The target is a DUF4440 domain-containing protein.

Target sequence: MNSQDAEIVDEITRNYREQCDAVVGADVDALRGLLAENFTLTHMTGYLQPNAEWLDDIASGQMTYHSIRNVDISTDVRGDDVTLTARSHTHATIWGATGTWPLQLHITYAHTPTGWVAARIVASTW

Starting minibinder: LLEVKYAQGTVKARVRPDPEDPDTLKAYLPWPDKNGEPLAGSVTVSKDATDEEIVDAVVEYIAENQ

All structures and binding outcomes here are computed predictions, and none has been checked by experiment.

The first variant puts asparagine in place of Tyr28 and leucine in place of Pro30, and it scores below the starting design. In the binder's third strand, Tyr28 rests against the target's Tyr47 and Trp95, and Pro30 against its Ile94, Trp95 and Ala97. With both rings gone, the binder cannot be placed reliably, though either mutation could be responsible.

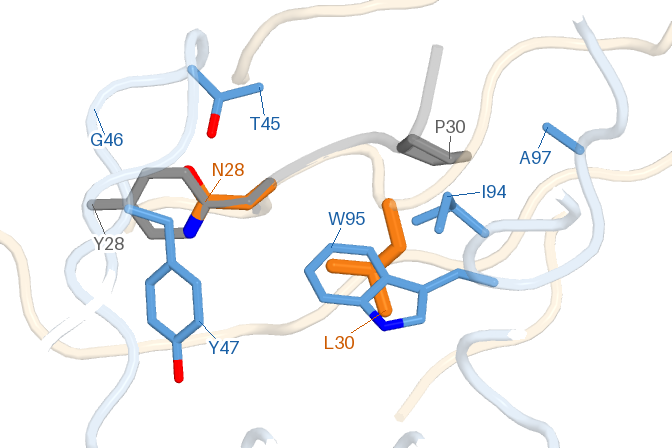
Asparagine in place of Tyr28 and leucine in place of Pro30, overlaid on the earlier pose near target Tyr47, Ile94 and Trp95, with old side chains gray, new ones orange and target residues blue. Dashes in these pictures mark polar contacts in a single prediction; the description keeps to bonds found in a majority of the models.

Histidine in place of Arg16, in the second strand, leaves predicted affinity about the same. Histidine still leans on the target's Tyr47 but gives up the hydrogen bond to it and the salt bridge to target Glu53, while binder Tyr28 slips off target Trp95. Those polar bonds seem dispensable. The starting sequence remains the working design.

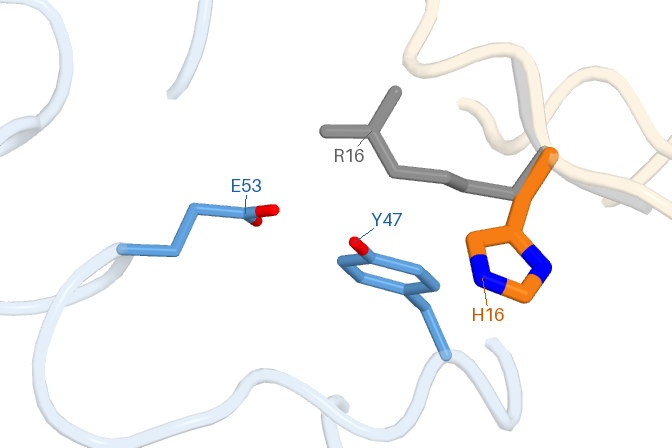
Histidine in place of Arg16, beside target Tyr47 and Glu53.

With glutamate in place of Lys12 and alanine in place of Leu29, the modelled interaction gets much weaker. Lys12 hydrogen-bonds to target Gln62 and lies along target Trp95, pairing backbones with it, whereas Leu29 only grazes the target. No dependable binding mode emerges, and the charge reversal cannot be separated from the loss of leucine's bulk.

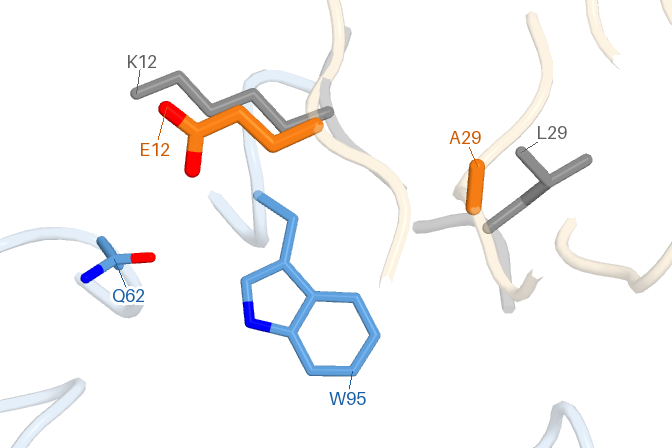
Glutamate in place of Lys12 and alanine in place of Leu29, with target Gln62 and Trp95.

Tryptophan in place of Leu1, together with histidine in place of Pro32, is expected to reduce affinity sharply. The N-terminal leucine sits against target Gln62 and Trp95, and the proline just brushes target Trp101. The variant's position on the target is uncertain, so crowding by either larger ring is only a guess.

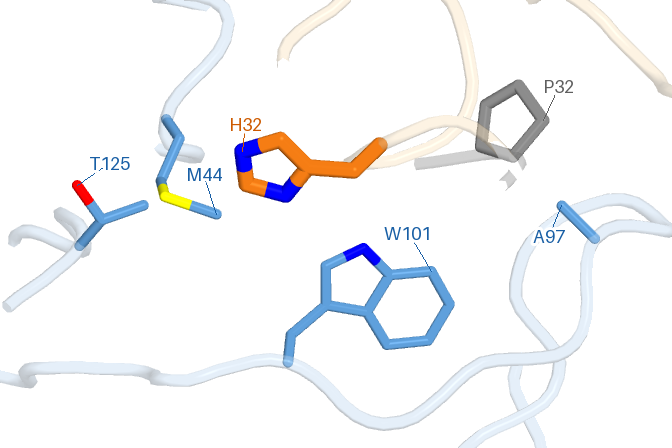
Histidine in place of Pro32, overlaid on the earlier pose near target Met44, Ala97 and Trp101.

Leucine in place of Tyr28 scores far below the working design. The tyrosine's fit against target Tyr47 and Trp95 gives way to a complex that cannot be modelled with confidence. Hydrophobicity alone appears insufficient beside these two aromatic residues.

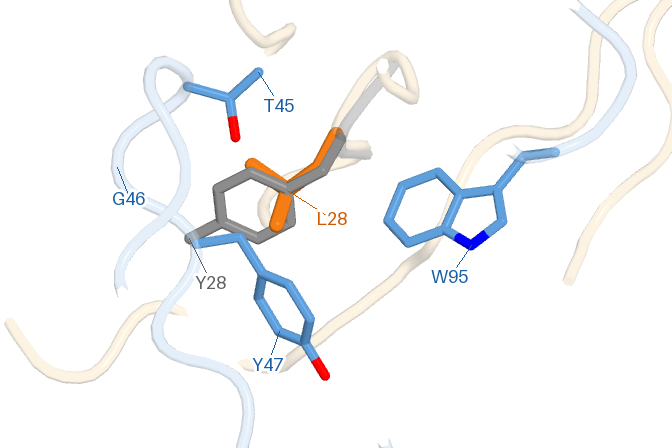
Leucine in place of Tyr28, overlaid on the earlier pose near target Tyr47 and Trp95.

Arginine in place of Tyr28 is expected to make a much weaker binder. A guanidinium group can stack on rings like the target's Tyr47 and Trp95, but no convincing arrangement is found here. A flexible, charged side chain is probably a poor substitute for the phenol.

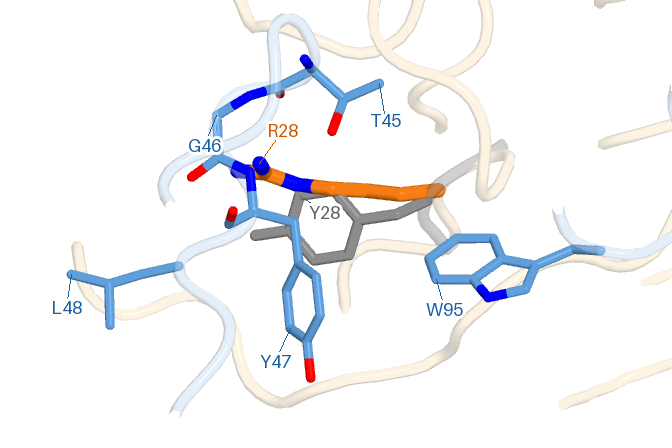
Arginine in place of Tyr28, overlaid on the earlier pose near target Tyr47, Leu48 and Trp95.

Lysine in place of Tyr28 is far inferior by the score. Again the binder finds no settled position. Taken with leucine and arginine, this suggests that the patch around target Tyr47 prefers a flat aromatic partner.

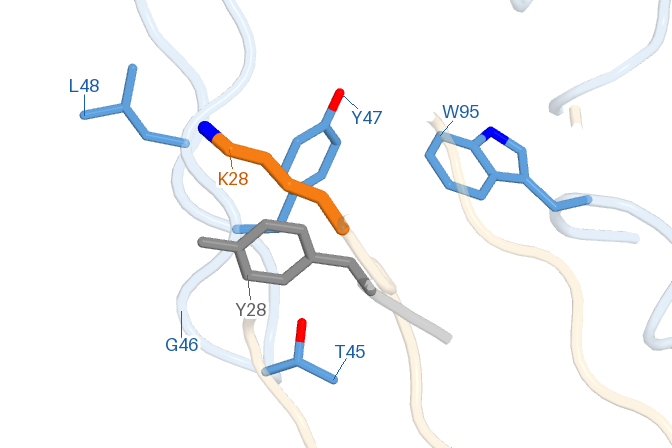
Lysine in place of Tyr28, with target Thr45, Tyr47 and Trp95.

Tyrosine in place of Trp31, in the third strand, is expected to enhance affinity greatly. The tryptophan skims target Thr45, Ala97 and Trp101, and the tyrosine skims only Ala97. Elsewhere, binder Pro38 gains contact with target Thr100, and binder Tyr28 leaves target Trp95. The new ring's own contacts do not explain the gain; perhaps its smaller size lets the sheet settle differently. This variant becomes the working design.

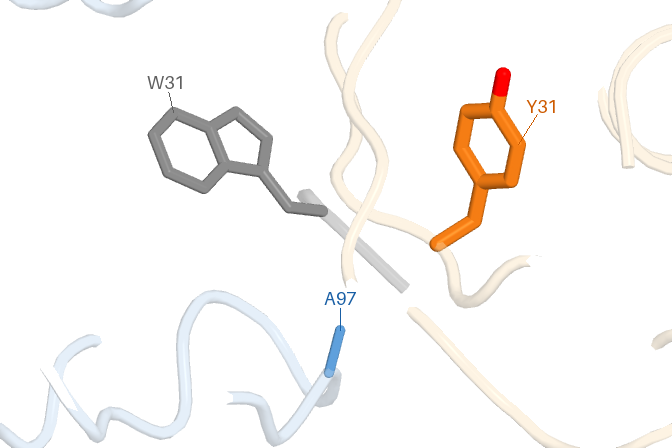
Tyrosine in place of Trp31 near target Ala97, with the old binder overlaid on the new pose.

The next variant has tryptophan in place of Tyr28 and asparagine in place of Ala40, and the modelled interaction gets weaker. Tyr28 now lies on target Thr45 and Tyr47, whereas the indole covers Gly46, Tyr47 and Trp95. In the binder's fourth strand, asparagine loses alanine's fit against target Met44, and Pro38 parts from target Thr100 and Trp101. An aromatic residue at 28 is compatible with a defined complex, but either mutation could account for the drop.

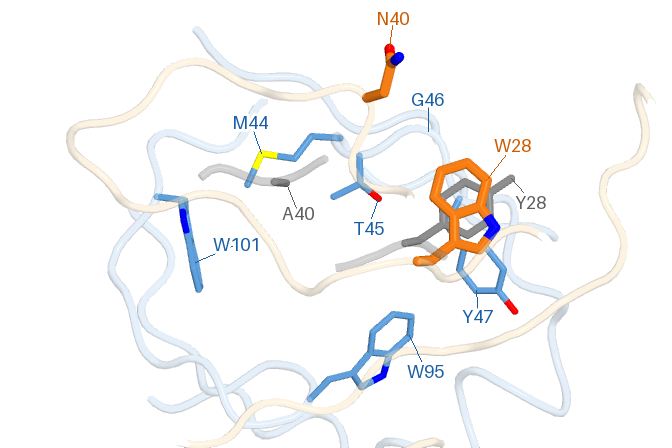
Tryptophan in place of Tyr28 and asparagine in place of Ala40, with target Met44, Thr45, Tyr47 and Trp95.

Serine in place of Leu29 scores far below the working design. The leucine makes only glancing contact with target Thr45 and Trp95, yet the serine variant has no trustworthy docked position. Because side chains alternate along a strand, Leu29 may face inward and support its two interface neighbours in their present arrangement.

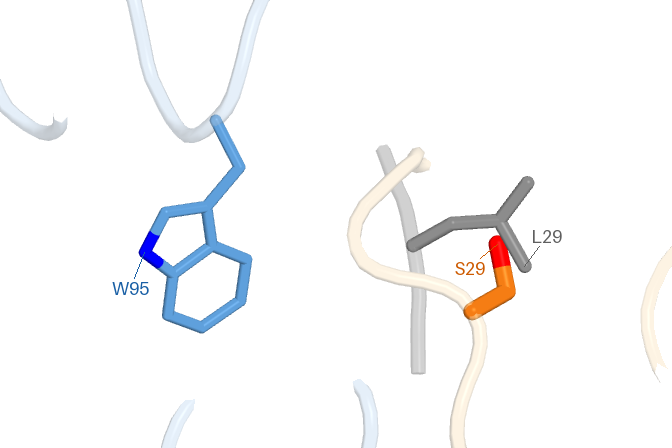
Serine in place of Leu29, near target Trp95.

Tyrosines in place of both Leu39 and Ala40 are expected to reduce affinity. Neither ring keeps a consistent hold on the target, so Ala40's contact with target Met44 and Leu39's light touch on target Trp101 go unreplaced. Binder Tyr31 reaches target His43 and Met44, hydrogen-bonding to the histidine, but Pro38 loses target Thr100. The new contacts apparently do not compensate.

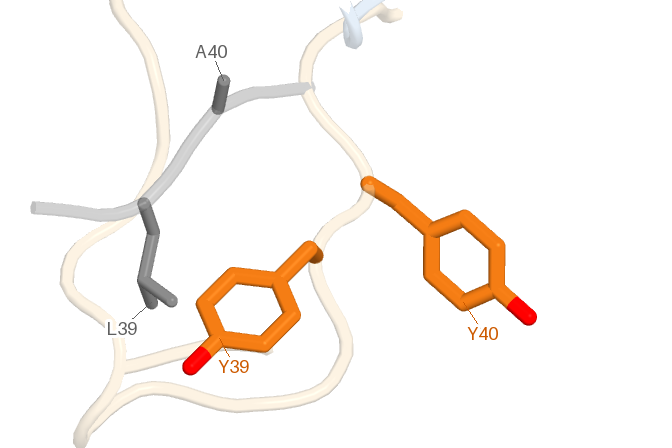
Tyrosines in place of Leu39 and Ala40, with the old binder overlaid on the new pose and no target residue close enough to draw.

Isoleucine in place of Leu1 with glutamate in place of Leu29 is far inferior by the score. The model offers no reliable geometry. Isoleucine could fit target Gln62 and Trp95 less well than leucine, or a charge at the possibly inward-facing position 29 could disturb the strand.

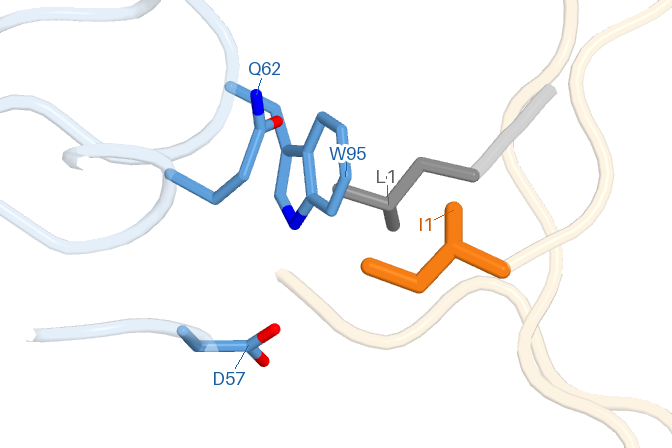
Isoleucine in place of Leu1, with target Asp57, Gln62 and Trp95.

With serine in place of Thr10 and alanine in place of Ser42, the variant is expected to be a much weaker binder. Before and after, position 10 in the second strand only brushes target Gly96, and position 42 in the fourth only brushes target Thr45. The contacts leave this result unexplained.

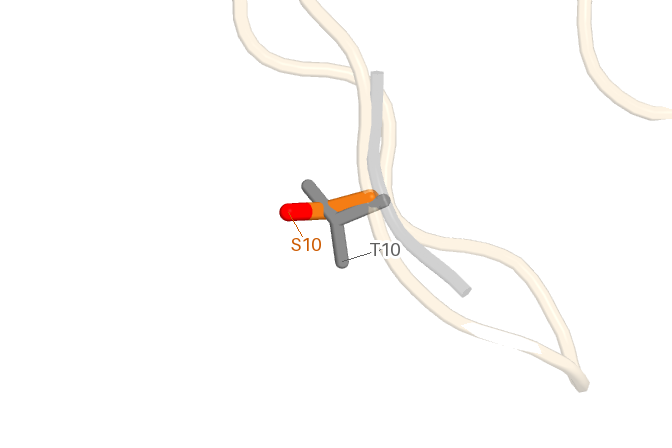
Serine in place of Thr10, with no target residue close enough to draw.

Tyrosine in place of Lys12 makes the modelled interaction much weaker. The backbone pairing and side-chain contact with target Trp95 survive, but the hydrogen bond to target Gln62 does not. Binder Tyr31 gains target Met44 and Trp101, while Tyr28, Pro30 and Pro38 lose target Thr45, Ile94 and Thr100, respectively. Lysine's slender chain and polar tip may help keep the whole interface aligned.

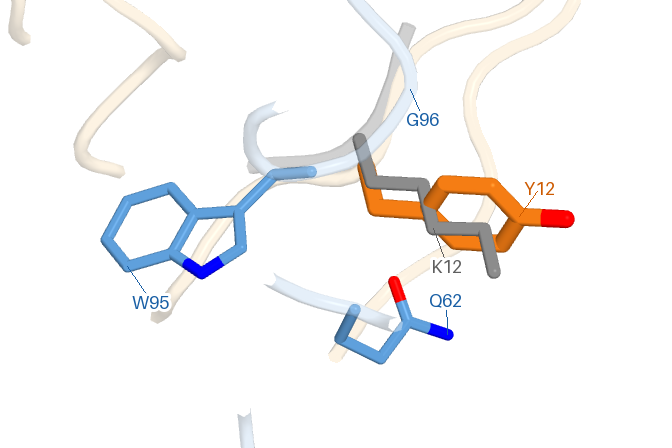
Tyrosine in place of Lys12, with target Gln62, Trp95 and Gly96.

Methionine in place of Arg14 is expected to reduce affinity greatly. From the second strand, the arginine forms salt bridges with target Glu53 and Asp57 while lying against target Tyr47 and Trp95. Methionine is long but uncharged, and the complex becomes ill-defined, which suggests that pairing with this acidic helix matters.

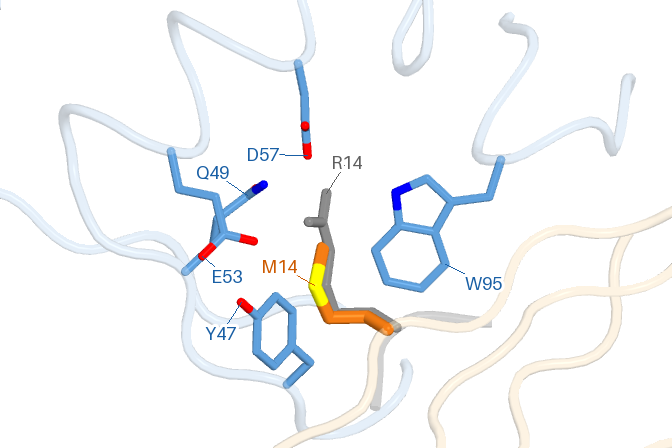
Methionine in place of Arg14, with target Tyr47, Glu53, Asp57 and Trp95.

Glutamate in place of Gly41, in the fourth strand, scores far below the working design. It presses on target Thr45, which glycine scarcely reaches, and binder Tyr31 picks up target Met44 and a hydrogen bond to His43. However, binder Tyr28, Pro30 and Pro38 again lose target Thr45, Ile94 and Thr100, as though the added side chain levers the sheet out of position.

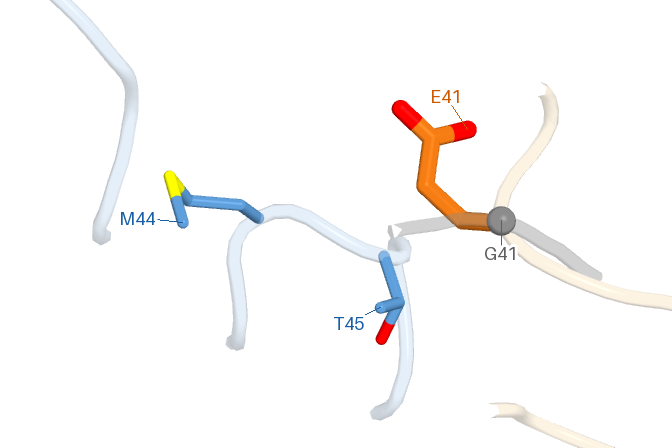
Glutamate in place of Gly41, beside target Met44 and Thr45.

Glycine in place of Leu39 is inferior by the score. A faint contact with target Trp101 is exchanged for a backbone hydrogen bond with target Met44. Binder Tyr31 and Pro32 gain target Trp101 and Met44, respectively, but Pro38 comes away from target Thr100 and Trp101. That loss, or glycine's flexibility, may outweigh the new bond.

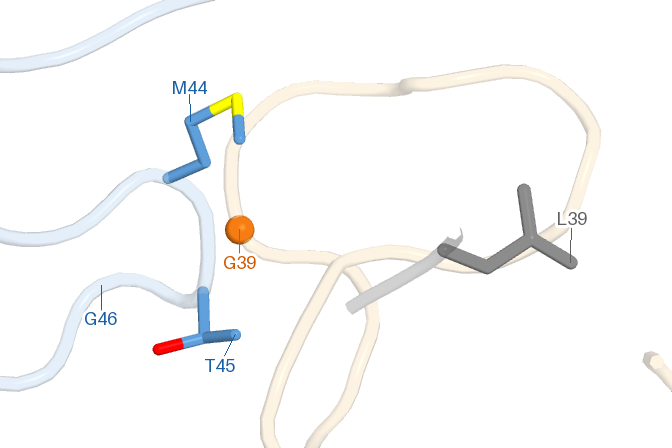
Glycine in place of Leu39 near target Met44, Thr45 and Gly46, with the old binder overlaid on the new pose.

Serine in place of Leu29 together with tyrosine in place of Pro30 is far superior by the score. The proline contacts target Ile94, Trp95, Ala97 and Trp101. Tyrosine keeps all but Ala97 and extends to target His43, Met44 and Thr45, hydrogen-bonding to His43 and the Met44 backbone. Binder Ala40 also gains target Thr45, which Ser29 merely grazes. Since the serine alone scores so poorly, the gain points to Tyr30, whose ring and hydroxyl seem to suit a hydrophobic pocket with a polar edge. Whether serine helps accommodate it is untested. Both mutations are carried forward.

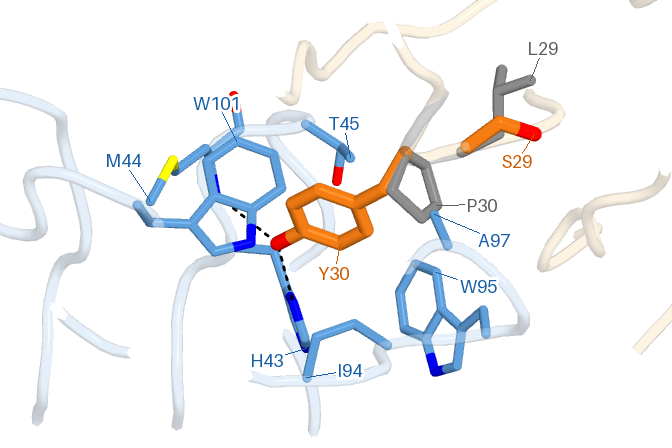
Serine in place of Leu29 and tyrosine in place of Pro30, with target His43, Met44, Ile94, Trp95 and Trp101.

This last variant is the best overall. It carries Ser29, Tyr30 and Tyr31, has a confidently modelled interface, and is expected to be a much stronger binder than the starting design.

Final sequence: LLEVKYAQGTVKARVRPDPEDPDTLKAYSYYPDKNGEPLAGSVTVSKDATDEEIVDAVVEYIAENQ

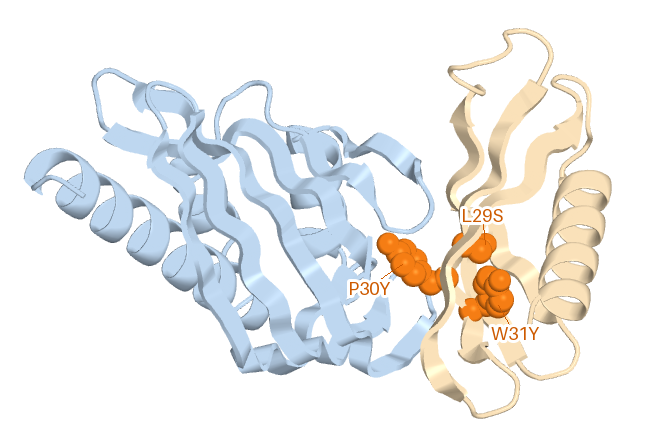
The whole final complex, with the target pale blue, the binder pale orange and the side chains that differ from the start as orange spheres.

The predictions favor a binder that lays its strands across the target's Tyr47 and Trp95 and surrounds them with polar bonds. On the binder's second strand, that means Lys12, reaching target Gln62 and pairing backbones with Trp95, and Arg14, bridging target Glu53 and Asp57; position 16 tolerates histidine. On the third strand, they favor tyrosine at 28 against target Tyr47, tyrosine at 30 spanning from target His43 and Met44 to Ile94 and Trp101, and tyrosine over tryptophan at 31. Nonpolar binder residues complete the rim: Leu1 on target Gln62 and Trp95, Val11 on Ala97, Pro38 on Gly99 and Trp101, and Ala40 on Met44 and Thr45.

The predictions disfavor a nonaromatic residue at binder position 28, loss of the basic side chains at 12 and 14, and serine at 29 without Tyr30. They also lean toward keeping positions 40 and 41 small, although 40 is only ever changed alongside another residue. New contacts on the fourth strand are not enough when the established ones are lost in exchange.